The target is thioredoxin from Paenibacillaceae.

Target sequence: MKPVNVNDTNADEQIRSHALTLLDFGAVWCPPCRTLLPILDELGEAYGSSLSILKLDCDESPETAAAYGVMSMPTVILFKNGEPVEKLVGLRSKAGYQAIIDRYLPASAGSTPANG

Starting minibinder sequence: SSEEYRRRAEELLRKYPQYADEFLRMFEDMKREGGPAYEGPEVMYAAYERFKYFVRMKERAEA

The predicted pose of the binder on its target:
Amino acid sequence: MKPVNVNDTNADEQIRSHALTLLDFGAVWCPPCRTLLPILDELGEAYGSSLSILKLDCDESPETAAAYGVMSMPTVILFKNGEPVEKLVGLRSKAGYQAIIDRYLPASAGSTPANG
Amino acid sequence: SSEEYRRRAEELLRKYPQYADEFLRMFEDMKREGGPAYEGPEVMYAAYERFKYFVRMKERAEA
Repeated sequence: MKPVNVNDTNADEQIRSHALTLLDFGAVWCPPCRTLLPILDELGEAYGSSLSILKLDCDESPETAAAYGVMSMPTVILFKNGEPVEKLVGLRSKAGYQAIIDRYLPASAGSTPANG
Repeated sequence: SSEEYRRRAEELLRKYPQYADEFLRMFEDMKREGGPAYEGPEVMYAAYERFKYFVRMKERAEA
């Protein structure tokens, strides 16, 4: 799915609204956080409706950042059914994120036709 | 400018001298990781903002 910005007022609701959610914790002063943005776009295209992707600015939303112990950026947390299952500190490749996401996908690989 | 953010970082470090080692570590890590993107004024801006964030989170956790 296309990445969506969230903040302290709606992050928890958005995380619980999907079976699998990737939450990116970043900041405007963080150059590797900017490098991650196009990777999130590519993941959204690759996983379609199977993955919700959220972005949060830690300076604007310190309560959520504190709740998950984010001390450095980028940090990416994968949620399954609203519960954190992976915490990834530091920038990774697209393939690195995919390898982790793939562990939590449902076993319904044939249910998404090629004609989107 | 770089001098402005250096001054702000020094003021913050004066208020929180217990975090001096962490600030130095952040600064060195950013220079190592960033390459050309972290040269000059942008290094000091990013270092200051990262340190400010760190202080904010440490003080919140210990309050």

All structures and binding effects here are model predictions, so experiments could show something different.

## Candidate 1: L13M and R50N

In the starting binder, L13 in helix 1 makes no steady target contact, while R50 in helix 3 rests against target W29. The predicted consequence of L13M with R50N is strengthened binding, and this candidate becomes the current lead.

M13 also lacks steady contact. N50 keeps W29, adds target S72 and hydrogen-bonds to the backbone of target M73. Elsewhere, binder M26 gains target S72 and V89, and binder M30 gains V89, while binder Y38 leaves target P31 and binder E49 and R56 move off target D59. The short amide may let helix 2 settle closer, though this candidate alone cannot separate the two substitutions.

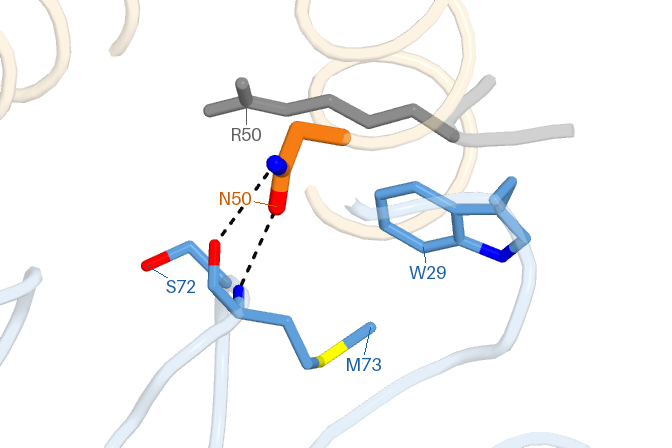
R50N beside target W29, S72 and M73, with the old side chain gray, the new one orange and target residues blue. Throughout, dashed lines are the polar contacts of just the one model drawn; some don't hold up in repeat predictions, and the text doesn't count them.

## Candidate 2: N50R

Binder N50 touches target W29 and S72 and bonds to the M73 backbone. Restoring arginine while keeping M13 is predicted to reduce affinity compared with the current lead, so N50 stays.

R50 touches only W29. Some starting contacts return, but binder M26 and M30 lose those they had gained. This isolates position 50 and suggests that a short hydrogen-bonding side chain fits against the target's loop better than a long charged one.

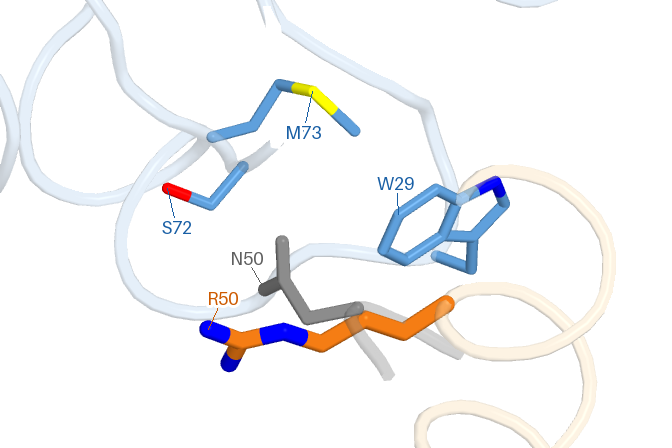
N50R with target W29, S72 and M73.

## Candidate 3: M30L

Binder M30, in helix 2, lies against target V89 and G90. M30L is predicted to be strongly affinity-lowering and is dropped.

The variant has no reliable bound pose, so its contacts are unknown. Leucine is also hydrophobic, but it is shorter and branched, and may lack the reach and flexibility this surface needs.

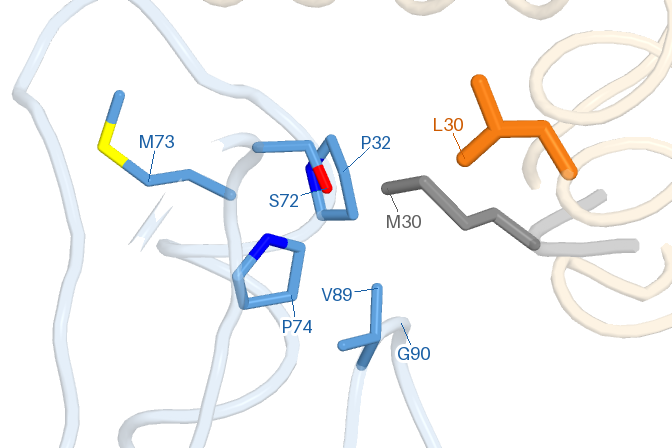
M30L among target P32, S72, M73, P74, V89 and G90.

## Candidate 4: G34V

Binder G34, in helix 2, only grazes target L91. After G34V, the binder is expected to lose affinity relative to the current lead, which keeps its glycine.

V34 and binder M30 now touch target P32, and binder E33 reaches target G90 and L91. However, binder M26 loses target S72 and V89, and M30 loses V89. The added bulk probably shifts helix 2 away from its more useful hydrophobic contacts.

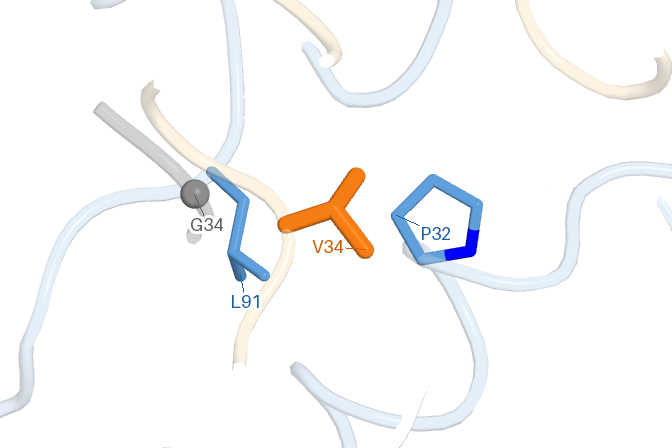
G34V near target P32 and L91.

## Candidate 5: Y38W and R60I

Y38, in a binder loop, sits against target P32 and L91, and binder R60 in helix 3 touches target A66. Checked in silico, Y38W with R60I looks like a downgrade, and neither is kept.

W38 holds P32 but loses L91, and I60 has no steady target contact. The larger ring may fit poorly, or isoleucine may be too short to reach A66. Either could account for the loss.

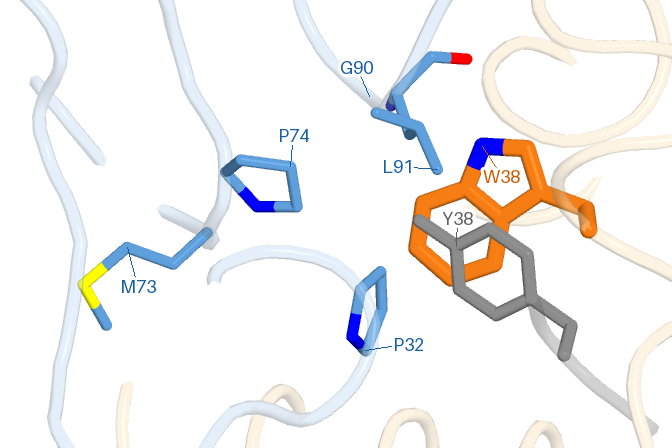
Y38W among target P32, M73, P74, G90 and L91.

## Candidate 6: F54T

Binder F54, in helix 3, packs against target M71. Following F54T, the modelled complex shows severely impaired binding, and F54 stays.

No dependable docking emerges. Aromatic rings pair well with methionine, and the small, polar threonine would probably leave M71 poorly covered. It also favors helices less.

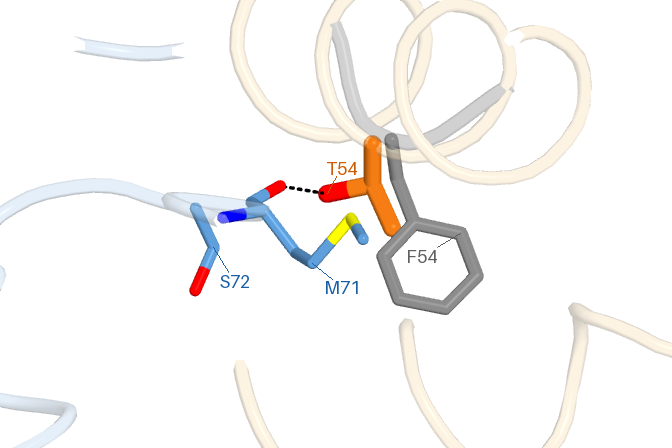
F54T beside target M71 and S72.

## Candidate 7: Y38A

This substitution removes the binder ring that touches target P32 and L91. The predicted consequence of Y38A is greatly weakened binding, so it is discarded.

The binder can no longer be placed with confidence. A methyl group is unlikely to span the proline and leucine, which suggests that the ring is an important anchor even though it sits in a loop.

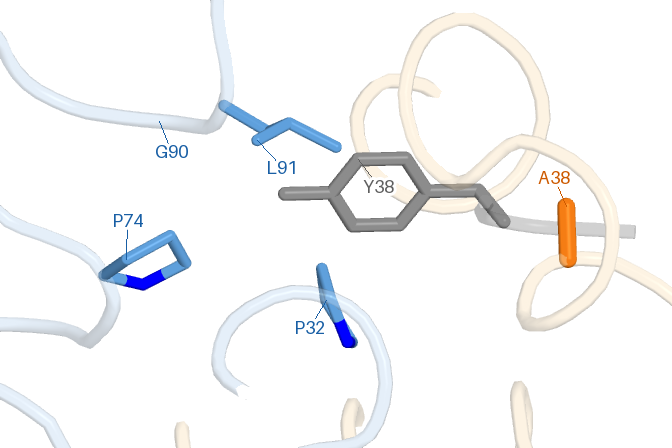
Y38A with target P32, P74, G90 and L91.

## Candidate 8: E33W

Binder E33, in helix 2, lies against target R92. Compared with the current lead, E33W is predicted to reduce affinity and is not carried forward.

W33 only brushes target L91, and binder M26 and M30 both lose target V89. Glutamate plausibly complements the arginine's charge, while the bulky ring finds little to cover and seems to disturb helix 2.

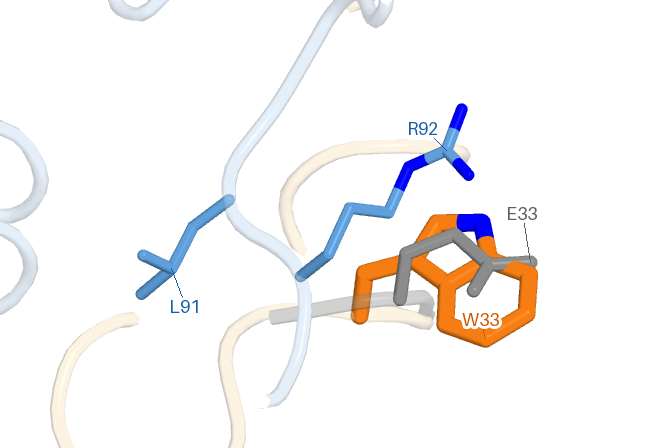
E33W near target L91 and R92.

## Candidate 9: E42Q

Binder E42, in helix 3, touches target P31 and forms a salt bridge with target R34. E42Q is computed to be strongly affinity-lowering, and E42 remains.

The bound arrangement becomes uncertain. Glutamine has nearly the same shape as glutamate, so the missing negative charge is the likeliest cause.

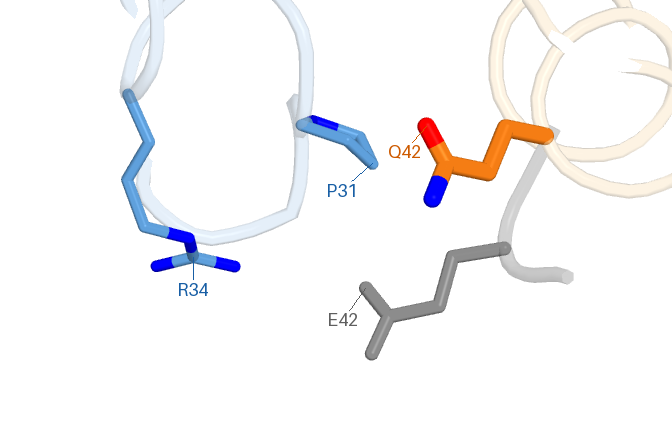
E42Q beside target P31 and R34.

## Candidate 10: K58I

Binder K58, in helix 3, rests on target M71. After K58I, the binder shows a large predicted loss in affinity, leaving the current lead in place.

There is no trustworthy pose to inspect. Lysine can pack through its long hydrocarbon stem while keeping its charge in water, which the short, branched isoleucine may be unable to mimic.

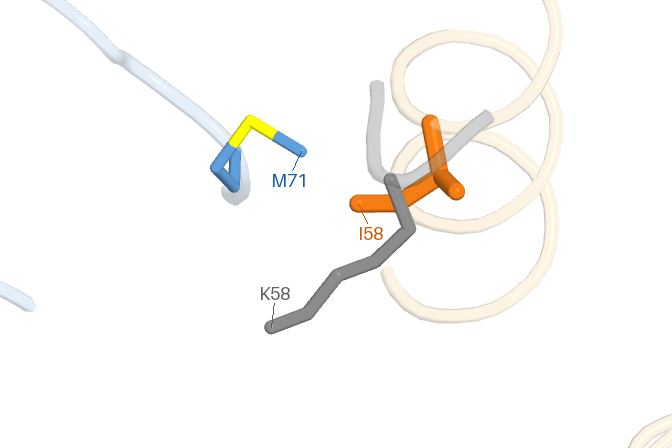
K58I next to target M71.

## Candidate 11: E49K

Binder E49, in helix 3, lies against target W29. Checked in silico, E49K looks like an upgrade and becomes the current lead.

K49 touches the same tryptophan, so the contacts do not explain the gain. Charge may: lysine can interact favorably with an aromatic ring, and E49 was close to the like-charged target D59 in the starting complex.

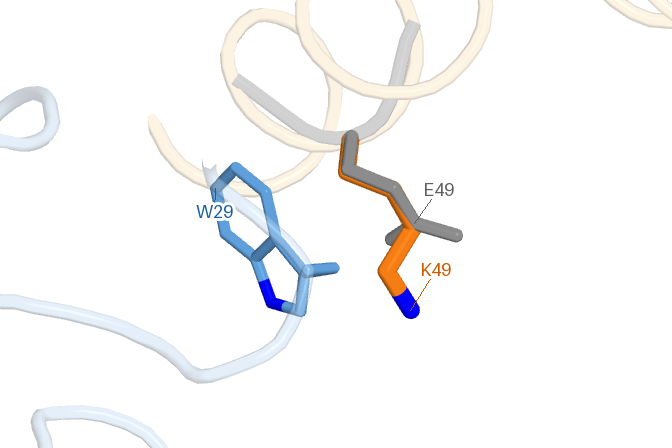
E49K against target W29.

## Candidate 12: A46D

Binder A46, in helix 3, touches target P31. Following A46D, the complex is predicted to show improved binding, and D46 joins M13, N50 and K49 in the current lead.

D46 touches both P31 and P32 of the target. Binder Y45 gains P31, while binder A37 loses target P32 and T35. The somewhat larger side chain appears to seat helix 3 more snugly on the proline pair. It forms no salt bridge, so the role of its charge is unclear.

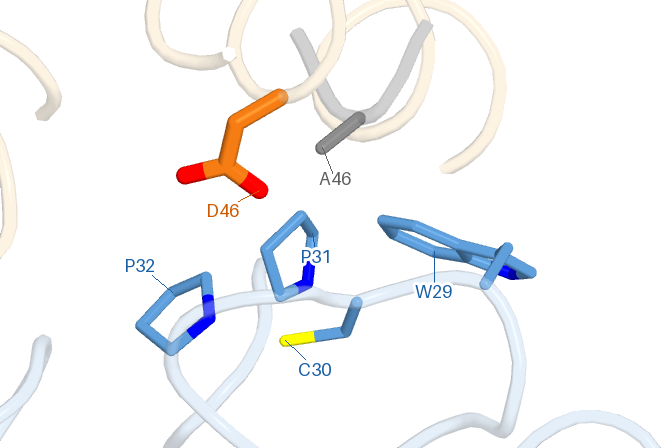
A46D with target W29, C30, P31 and P32.

## Candidate 13: F54W and R56I

In binder helix 3, F54 covers target M71, and R56 forms a salt bridge with target D59 in the current lead. The predicted consequence of F54W with R56I is much weaker binding, and both are dropped.

The model finds no convincing complex. Tryptophan may be too large beside M71, and isoleucine cannot pair with an aspartate, but their effects cannot be separated here.

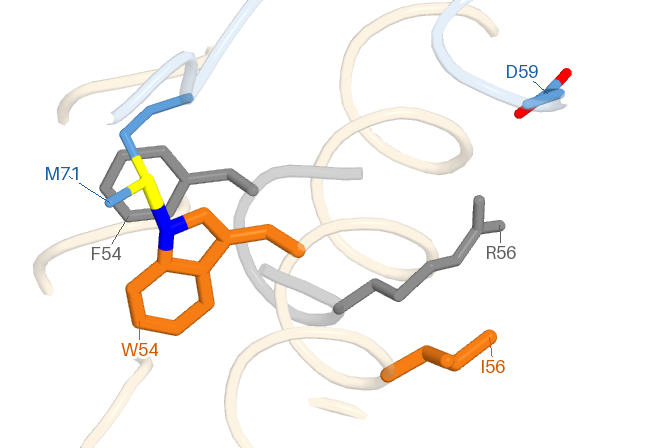
F54W and R56I with target D59 and M71.

## Candidate 14: E42K

In the current lead, binder E42 still touches target P31, although its salt bridge to target R34 is no longer seen. E42K is predicted to reduce affinity sharply and is set aside.

No firm pose is obtained. Lysine could be repelled by R34, and together with E42Q this suggests that the negative charge matters even without a persistent salt bridge.

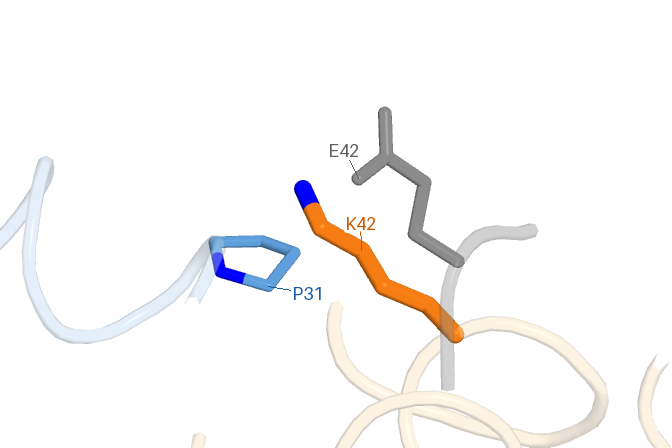
E42K laid onto the earlier design's pose, beside target P31.

## Candidate 15: Y38R and K58Q

Binder Y38 touches target P32 and L91 and now also hydrogen-bonds to the L91 backbone, while binder K58 rests on target M71. Y38R with K58Q is predicted to be strongly affinity-lowering, so the current lead stands.

The binder's placement is unresolved. Arginine puts a charge where a ring met nonpolar side chains, and glutamine is shorter than lysine and neutral. Both positions have proved sensitive alone, so either could be responsible.

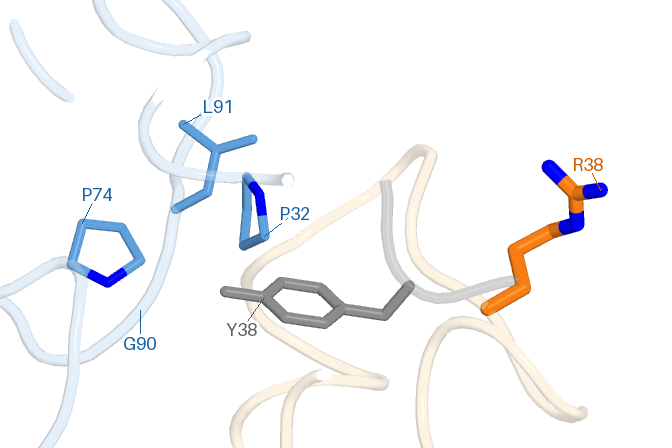
Y38R laid onto the earlier design's pose, with target P32, P74, G90 and L91.

## Candidate 16: M30F and Y38F

Binder M30 touches target S72, V89 and G90, and binder Y38 contacts target P32 and L91, including the backbone hydrogen bond. After M30F with Y38F, the binder is expected to lose much of its affinity, and neither is retained.

The pair yields no credible pose. A rigid ring at 30 may fit badly where methionine can bend, and F38 lacks tyrosine's hydrogen-bonding hydroxyl. This candidate cannot show whether the hydroxyl itself is needed.

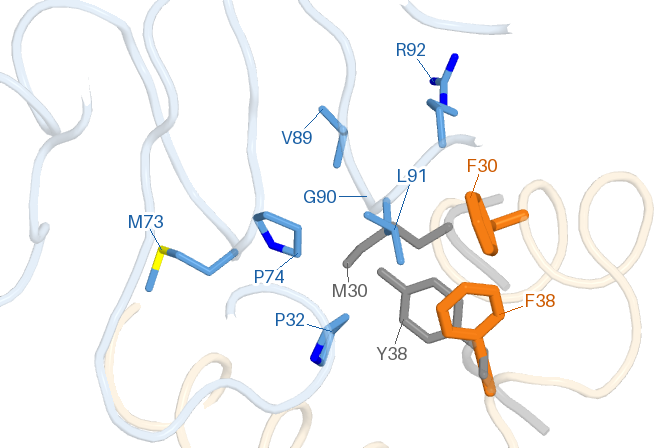
M30F and Y38F laid onto the earlier design's pose, with target P32, M73, P74, V89, G90, L91 and R92.

## Candidate 17: R56F

Binder R56 forms the salt bridge with target D59. Checked in silico, R56F looks like a downgrade, so arginine stays.

F56 makes no steady target contact, and the likely cost is the lost charge pair. The effect is milder than in candidate 13, hinting that F54W contributed there, although position 56 received a different residue.

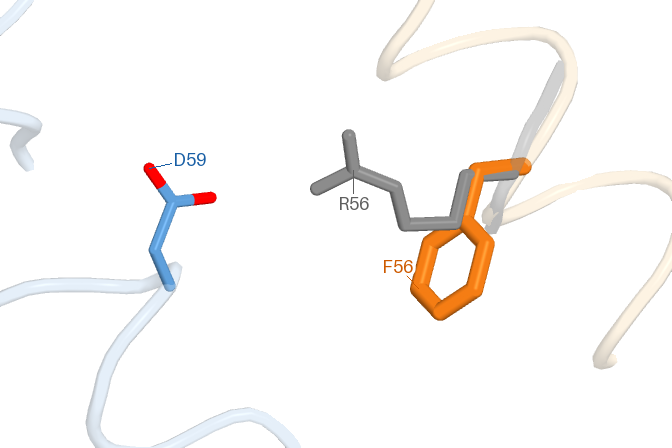
R56F near target D59.

## Candidate 18: E42F and Y45H

In binder helix 3, E42 touches target P31, while Y45 packs against target W29 and P31 and hydrogen-bonds to the W29 backbone. Following E42F with Y45H, the modelled complex shows badly impaired binding, and both are discarded.

No well-defined docking remains. Losing the acid at 42 could be enough, given the earlier substitutions there. The smaller histidine may also miss tyrosine's hydrogen bond, but it is not tested alone.

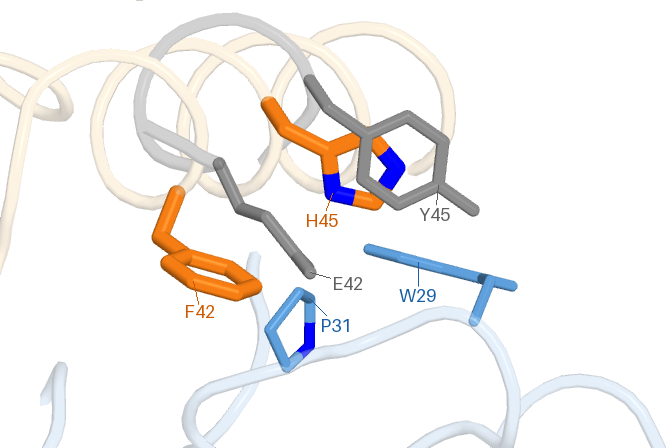
E42F and Y45H laid onto the earlier design's pose, with target W29 and P31.

## Candidate 19: K58S

Binder K58 lies against target M71. The predicted consequence of K58S is greatly weakened binding, and K58 is kept.

The model cannot settle on a bound position. Serine, like isoleucine and glutamine, is shorter than lysine and uncharged, so reach, charge or both may matter. The single packing contact does not fully explain so large an effect.

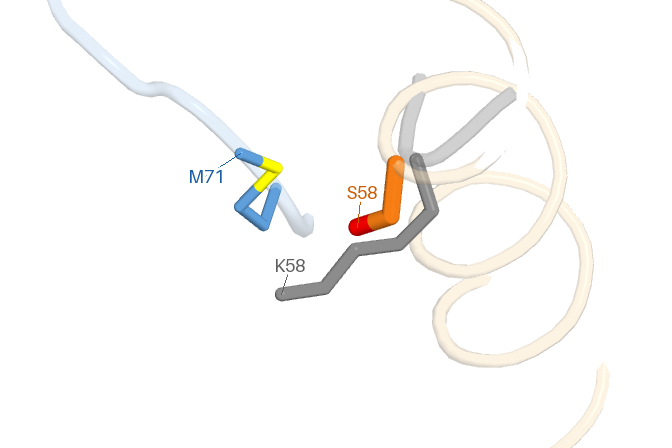
K58S next to target M71.

## What the predictions favor

The best design overall is candidate 12, carrying L13M, A46D, E49K and R50N. It has a confidently modelled interface and is predicted to bind far better than the starting binder.

Final sequence: SSEEYRRRAEELMRKYPQYADEFLRMFEDMKREGGPAYEGPEVMYDAYKNFKYFVRMKERAEA

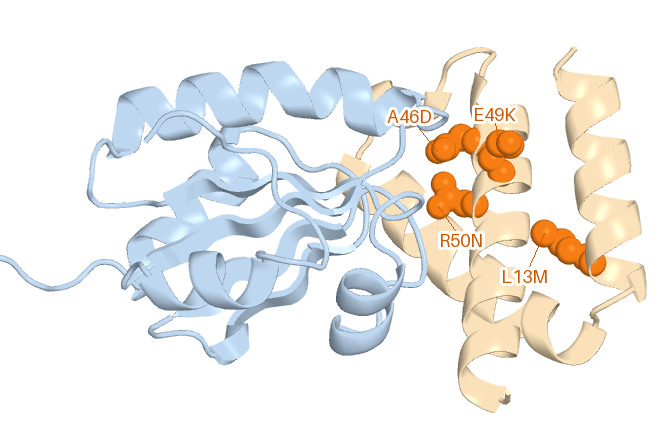
The whole final complex, with the target pale blue, the binder pale orange and side chains that differ from the start as orange spheres.

Around target W29, P31 and P32, the predictions favor acids at binder positions 42 and 46, lysine at 49, and a short amide at 50 that can bond to the target M73 backbone. Binder Y45 adds packing and a hydrogen bond to the W29 backbone.

Target M71 is covered by binder Y53, F54, M57 and K58. Phenylalanine at 54 and lysine at 58 are preferred, while Y53 and M57 are untested. Nearby, arginine at binder 56 pairs with target D59, and binder R60 touches target A66.

Along target V89 to R92, the predictions favor flexible methionine at binder 30, with M26 packing alongside, glutamate at 33, glycine at 34 and tyrosine at 38 spanning target P32 and L91.

The changes to avoid are removing the charge at binder 42 or 56, shrinking 38, 54 or 58, branching at 30, adding bulk at 33 or 34, and putting arginine at 50. Extra hydrophobicity alone is a poor guide here, as the predicted gains come with polar or charged side chains along helix 3.